The target is a host attachment protein from Alphaproteobacteria, or possibly one domain of it. Its site combines helical segments with neighbouring loops and strands.

Target sequence: MSHGPQKMLWVAVIDGSKGLIYRNEGDAKHPVLKPVEIDKQDVPQSQDIVSDRPGRKSDGLHGQRSAMDEGDPHEQQEKRFVEDIAEFLNAASHKDEFDEILIYAASRSLGIIRPKYHVELQKRVRGEFDLDVVNEPVNELEKRVSAALSPS

Starting antibody Fv: VH: QVQLVESGGGVVRPGRSLRLSCAASGFTISDYLMNWVRQAPGKGLEWVAYIQKNYDNPYYRDSVKGRFTISRDDSKNTLYLQMNSLRTEDTAVYYCARDTLNKDEGTQKQYAFDVWGLGTTVTVSS VL: DIVMTQSPLSLSVTPGEPASISCRSSQSIQVSSDKNYLDWYLQKPGHSPQLLIYLGSHRHSGVPDRFSGSGSGTEYTLKISRVEAEDVGVYYCMQQLYWPLTFGQGTKLEIK

Computed backbone of the complex, before any changes:
């Protein structure tokens, strides 16, 4: 619990096969990023989500495409996965699950996700960073988030 | 007191350029979402452009894409609209508007245009 | 683009009597039972617009309680329970679910 009204911050780290979604349970200077608890009902059917709890997925969104997409090139599978993440984030924004969000994704993924933002999600995006950091340890991501939230 | 004041309007021929300014006082402009909204003579309101807080991530209505550029200068606490290749249909009063997260008494929150400038008139005529 | 259609485009009201303005969207701007992405603005003669209602039904700070918003899906209504002289102006609805943001064409309110 903070000692006053605080904005809820989410952090999304996205590439064509993986989407890691965090909630900041710390503050802006010392972020503490915890995986967002994702209910399977909130996930597009085109992918499986991994949870760190029984029956749920907690380490973000993982792209799992069956061989049924054989007519689509590798690029089409990655595009649909990023679009599914956008749908998840749009839905979360409509539920007021975060006040602000930081997006970390390489330029190709940003180019796919930005056109899919609803106005509600777009207005809550605090920053977008052209970085592929899906494999970064959480403590390094926390340093990036602290820097991004610093006044400038 | 919170205030927005637009300037830079005028009368120009089609194909020319103008830069509108929107000076903010009473708040730091880069901490807020900002919009331009225009109103043609005797007509209704029309949204033109939007810029994100903290960084430049603009959106434009289709009819101005590629011709207009929204920006801000944090050192001057001022929002800008650079208008190039002006057309007669761009004739309007231009307002800047601050877009602020409003909170009801429950858990629902929503951005809305809570502070509007005074407007500046742009006339494009041959 | 979502087209917002207001009705009526003008009305004259005797002071103290109610007024009702409708706004219809070309597609639903409701996401859940509680999220209706519609604002109402008032532009008084010679002035800039001012926010009245957001989220379809929530009054902005300082807006008198004689103003109320309601509706769902594609149909929204602004009501003024007792019109006062200061309520004269043009009322606009605006949707903010999808880009681009779009306004209705406006409803002019006059006093008889």
């Amino acid at each position: 619990m903070s000692h006053g009204p605080q904005k809820m911050l989410w952090v999304a780290v996205i590439d064509g096969s993986k989407g890691l979604i965090y909630r900041n349970e710390g503050d802006a200077k010392h972020p503490v990023l915890k995986p967002v608890e994702i209910d399977k009902q909130d996930v597009p059917q085109s992918q499986d989500i991994v949870s760190d709890r029984p029956g749920r997925k907690s380490d973000g969104l993982h792209g799992q495409r069956s061989a049924m997409d054989e007519g689509d090139p590798h690029e089409q599978q990655e595009k649909r996965f990023v679009e599914d993440i956008a749908e998840f984030l749009n839905a979360a924004s409509h539920k007021d699950e975060f006040d602000e969000i930081l997006i970390y994704a390489a330029s190709r993924s940003l180019g796919i996700i930005r056109p899919k933002y609803h106005v509600e999600l777009q207005k809550r995006v605090r920053g977008e960073f052209d970085l592929d950091v899906v494999n970064e340890p959480v403590n390094e991501l926390e340093k990036r988030v602290s820097a991004a939230l610093s006044p400038s | 007191q919170v205030q927005l004041v637009e300037s830079g309007g005028g009368v120009v021929r089609p194909g020319r350029s103008l830069r509108l300014s929107c000076a903010a006082s009473g708040f730091t402009i880069s901490d807020y979402l900002m919009n331009w909204v225009r109103q043609a003579p005797g007509k209704g309101l029309e949204w033109v452009a939007y810029i994100q807080k903290n960084y430049d991530n603009p959106y434009y209505r289709d009819s101005v894409k590629g011709r207009f550029t929204i920006s801000r200068d944090d050192s001057k606490n001022t929002l800008y609209l650079q208008m190039n290749s002006l057309r007669t249909e761009d004739t309007a009063v231009y307002y800047c508007a601050r877009d602020t997260l409003n909170k009801d008494e429950g858990t629902q929150k929503q951005y809305a245009f809570d502070v509007w400038g005074l407007g500046t008139t742009v006339t494009v005529s041959s | 683009d979502i087209v917002m259609t207001q009705s009526p485009l003008s009305l004259s009201v005797t002071p103290g009597e109610p007024a009702s303005i409708s706004c219809r969207s070309s597609q639903s701007i409701q996401v859940s039972s509680d999220k209706n992405y519609l604002d109402w603005y008032l532009q008084k003669p010679g002035h800039s617009p001012q926010l009245l209602i957001y989220l379809g039904s929530h009054r902005h700070s300082g807006v008198p309680d004689r103003f109320s918003g309601s509706g769902s899906g594609t149909e929204y209504t602004l009501k003024i329970s007792r019109v006062e002289a200061e309520d004269v102006g043009v009322y606009y609805c605006m949707q903010q679910l999808y880009w681009p943001l779009t306004f209705g064409q406006g409803t002019k309110l006059e006093i008889k």

Numbering runs sequentially along each chain. Binder residues are marked heavy or light, and all others belong to the target. The site lies mainly along S93 to E100 and Y117 to E128. All structures and changes in binding described here come from computation, not experiment. Each candidate is made from the parent, the best design so far, and compared with it.

The first candidate combines K to D at heavy position 53, Y to Q at heavy 55, Y to F at light 37 and W to S at light 99. It is predicted to be strongly deleterious. In the parent, heavy K53 forms a salt bridge with E100, heavy Y55 lies along V125 to E128, light Y37 hydrogen-bonds to H94, and light W99 rests against V119 and Q122. The candidate cannot be placed reliably on the target, so its contacts are unknown, and no single edit can be blamed.

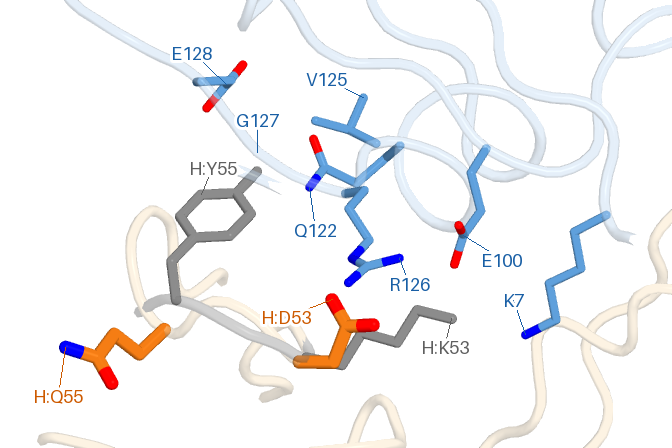
Heavy Y55Q and K53D, laid onto the parent's pose near K7, E100 and V125 to E128, with old side chains gray, new ones orange and target residues blue. Here and below, any dashes link polar atoms that lie close in one sampled model; a bond that most other predictions lack is treated as absent in the text.

Changing W to I at light position 99, in CDR-L3, is predicted to be strongly deleterious. The tryptophan covers V119 and Q122, whereas isoleucine yields no dependable model of the complex. Hydrophobicity alone seems insufficient here, and the broad indole ring probably matters.

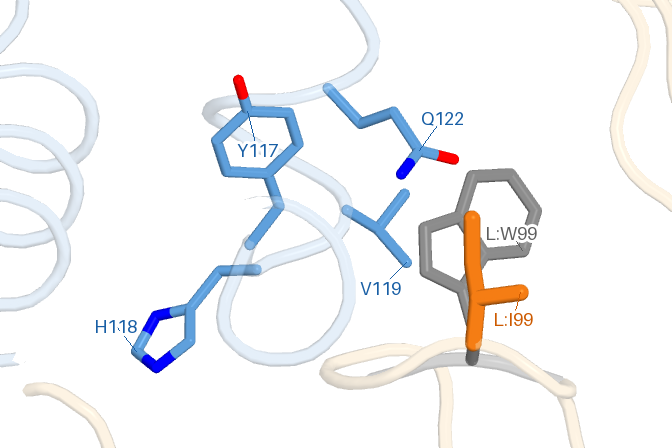
Light W99I beside target Y117, H118, V119 and Q122.

The next candidate carries Y to R at heavy position 111, K to L at light 35, Q to V at light 96 and L to V at light 97. The predicted effect is strongly deleterious. Heavy R111 still meets K123 but brings positive charge near R124. Light L35 gives up a salt bridge to D96, and light V96 a hydrogen bond to K123, while light V97 keeps the backbone bond to V119. Repulsion and lost polar contacts may both contribute.

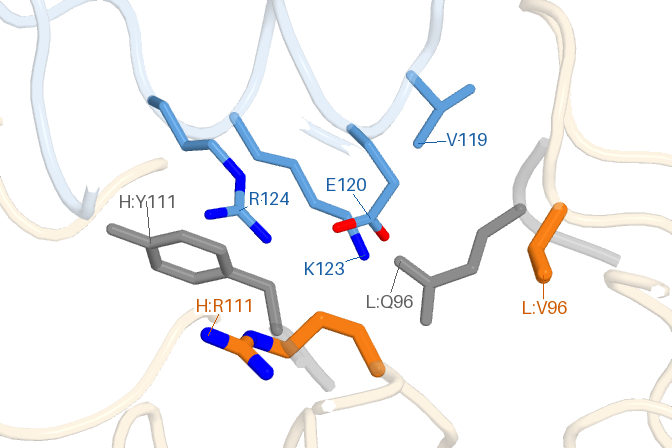
Heavy Y111R and light Q96V with target V119, E120, K123 and R124.

An edit of N to W at heavy position 54, in CDR-H2, is predicted to be beneficial. Asparagine contacts only R126, while tryptophan also reaches E100 and V125. The wider packing apparently outweighs the loss of the heavy K53 salt bridge to E100 and the heavy N57 hydrogen bond to E128. This candidate becomes the parent.

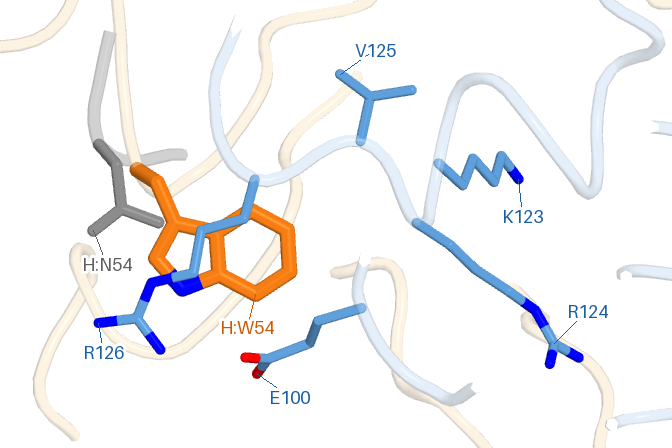
Heavy N54W with target E100 and K123 to R126.

For Q to T at heavy position 110, in CDR-H3, the prediction is beneficial. In the current parent the glutamine only grazes E120, whereas threonine hydrogen-bonds to it. A short, less flexible side chain may hold its donor more steadily against the carboxylate. Elsewhere, heavy Y59 settles against Q122 as light W99 loses a hydrogen bond to that residue. The edit is carried forward.

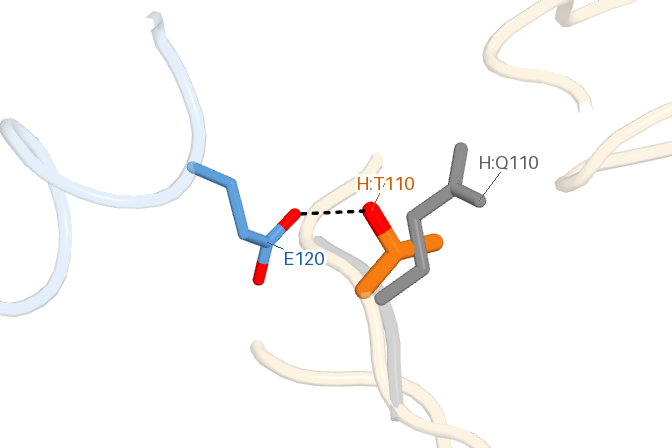
Heavy Q110T next to target E120.

Another candidate joins D to Y at heavy position 99, Y to D at heavy 111, V to H at light 31 and W to S at light 99. Together they are predicted to be strongly deleterious. The salt bridge to K123 passes from heavy 99 to heavy D111, which also sits near the like-charged E120, and heavy T110 loses its bond there. Light H31 maintains contact with H94, but light S99 scarcely reaches V119 and Q122. Losing the tryptophan is a plausible cause, given the isoleucine result, though it is not isolated here.

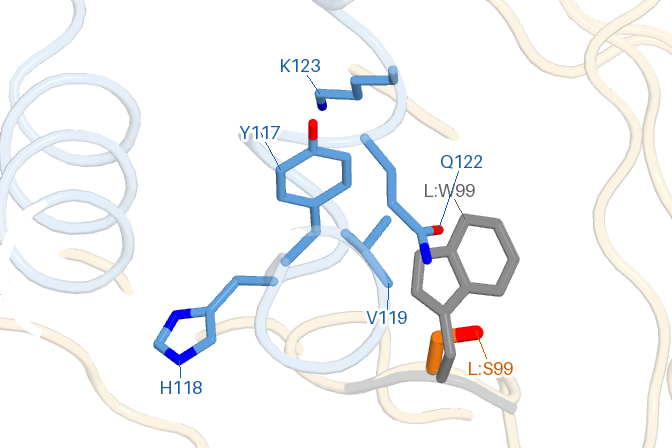
Light W99S with target Y117 to V119, Q122 and K123.

Editing N to S at heavy position 57 is predicted to be neutral. The asparagine's hydrogen bond to E128, present again in this parent's model, disappears, and serine finds no lasting partner. That bond evidently adds little, perhaps because water can replace it. The parent is retained.

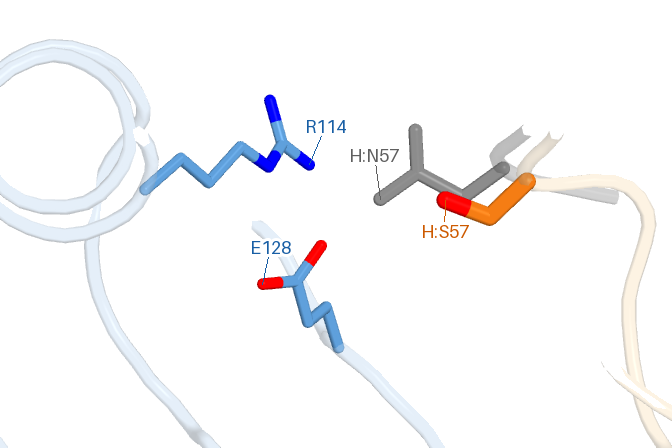
Heavy N57S near target R114 and E128.

With Q to I at heavy position 52, the predicted outcome is strongly deleterious. This CDR-H2 glutamine hydrogen-bonds to the backbone of Q122 and V125. Isoleucine merely brushes those residues, and heavy Y59 loses its contact with Q122. A branched, nonpolar side chain probably suits these polar backbone groups poorly.

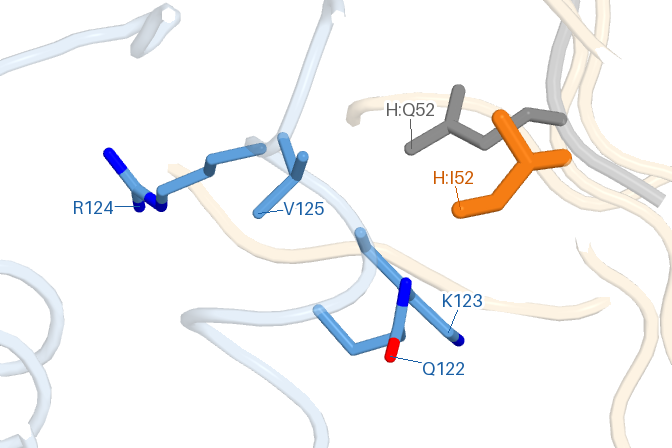
Heavy Q52I alongside target Q122 to V125.

The edit of Y to T at heavy position 55 is predicted to be neutral. Tyrosine spans V125 to E128, while threonine makes only glancing contact with R126 and G127. Light W99 regains its hydrogen bond to Q122, which might compensate, but the contacts do not clearly explain why so much packing is dispensable. The parent keeps its tyrosine.

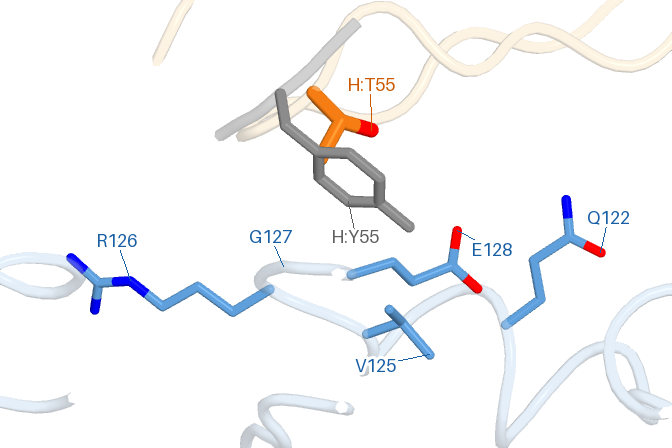
Heavy Y55T with target Q122 and V125 to E128.

In CDR-L1, Y to H at light position 37 has a neutral predicted effect. Histidine reproduces both the hydrogen bond to H94 and the packing against H94 and E120, suggesting that either polar ring can serve. The edit is not adopted.

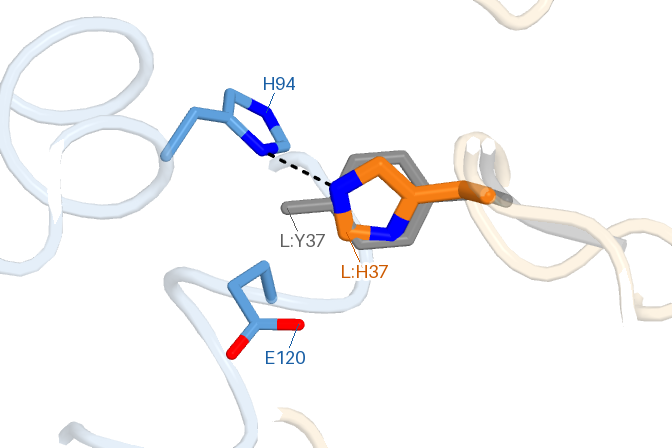
Light Y37H beside target H94 and E120.

Changing Y to I at heavy position 111 is predicted to be neutral. Most of this residue's contact with K123 goes, but heavy L101 now lies against K123 and R124, and heavy K103 pairs with target D99. The rest of CDR-H3 may make up the difference. The parent stands.

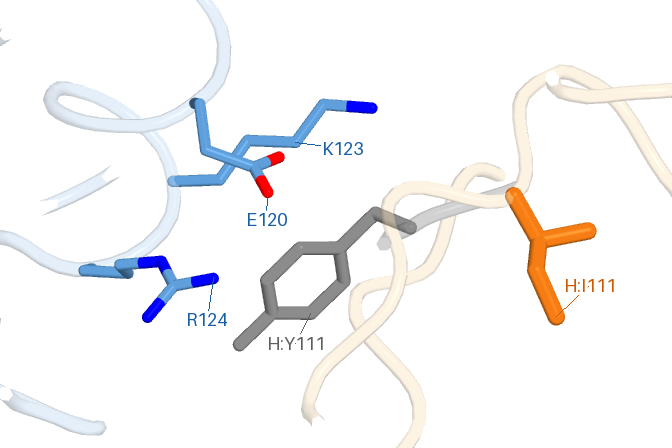
Heavy Y111I with target E120, K123 and R124.

At the same heavy position 111, Y to F is predicted to be neutral. The ring stays on K123 and also meets E120 and R124, so the hydroxyl appears unnecessary. The parent is unchanged.

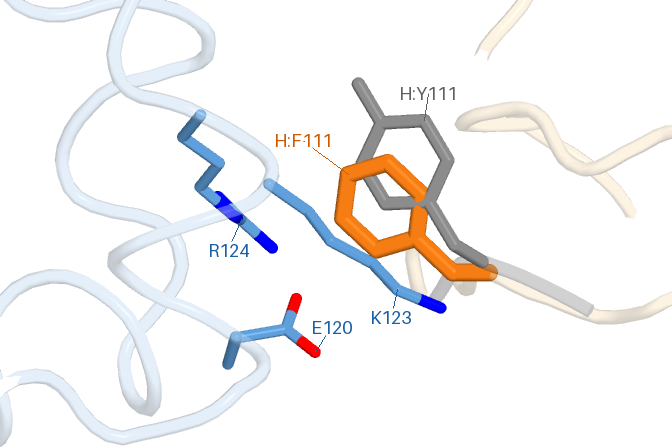
Heavy Y111F near target E120, K123 and R124.

A further candidate has L to H at heavy position 33, Q to N at heavy 52, N to L at heavy 102 and Y to F at heavy 111. This combination is predicted to be beneficial and becomes the parent. In CDR-H1, heavy H33 preserves the leucine's packing against K123 and adds a hydrogen bond to its backbone. Heavy F111 remains on K123, and heavy 102 makes no persistent contact before or after. Nearby, heavy W54 extends to R124 and heavy Y55 bonds to E128.

Heavy N52 gives up the glutamine's backbone bonds, just as isoleucine does, so their loss alone is unlikely to explain the isoleucine result. Asparagine may be tolerated because it is polar, or its companions may offset a cost. The new histidine bond is a reasonable source of the gain, but no edit can be credited individually.

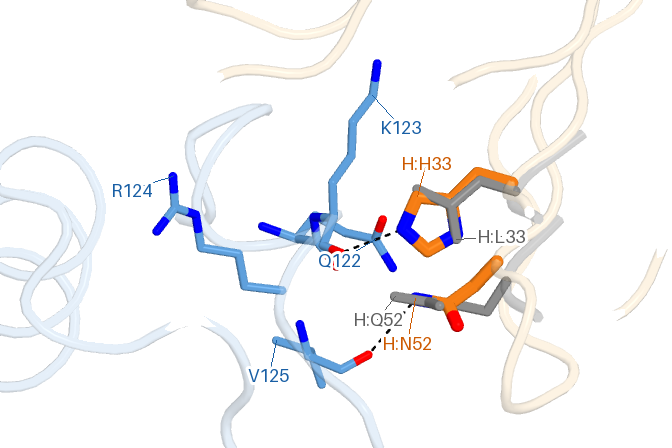
Heavy Q52N and L33H with target Q122 to V125.

An edit of Q to K at heavy position 108 is predicted to be neutral. Both side chains only skim D96, and the added positive charge forms no salt bridge, so the edit is left out.

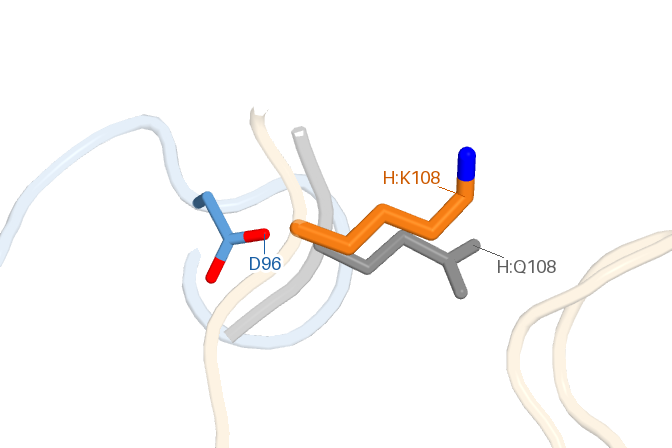
Heavy Q108K near target D96.

The best design overall carries heavy L33H, Q52N, N54W, N102L, Q110T and Y111F, with the light chain unchanged. It is predicted to bind far better than the starting Fv.

Final sequence: VH: QVQLVESGGGVVRPGRSLRLSCAASGFTISDYHMNWVRQAPGKGLEWVAYINKWYDNPYYRDSVKGRFTISRDDSKNTLYLQMNSLRTEDTAVYYCARDTLLKDEGTQKTFAFDVWGLGTTVTVSS VL: DIVMTQSPLSLSVTPGEPASISCRSSQSIQVSSDKNYLDWYLQKPGHSPQLLIYLGSHRHSGVPDRFSGSGSGTEYTLKISRVEAEDVGVYYCMQQLYWPLTFGQGTKLEIK

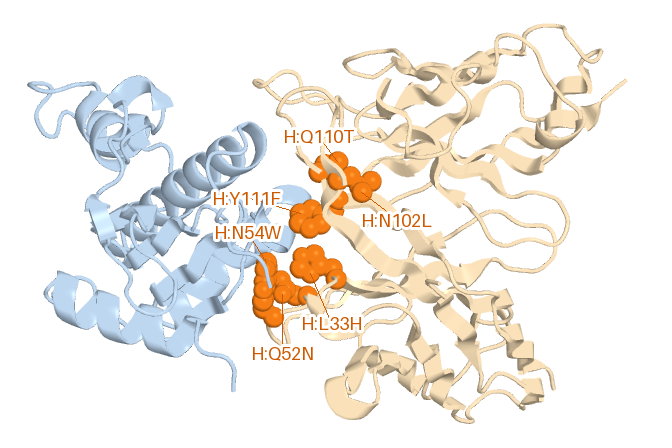
The whole final complex, with the target pale blue, the binder pale orange and side chains that differ from the start as orange spheres.

For this target, the predictions favor large aromatic surfaces at light 99, against V119 and Q122, and at heavy 54, against E100 and R124 to R126, with tryptophan preferred among the residues tried. They also favor a short hydrogen-bond donor at heavy 110, facing E120. In the best model, K123 is surrounded by a polar ring at heavy 33, an acid at heavy 99 and an uncharged side chain at heavy 111, while a polar ring at light 37 meets H94, although the need for each is less well established. Heavy 55, 57 and 108 tolerate the replacements tried. The predictions argue against shrinking light W99 or putting a branched hydrophobic residue at heavy 52. More tentatively, since the evidence comes from combined edits, they disfavor either charge at heavy 111, which lies close to both E120 and R124.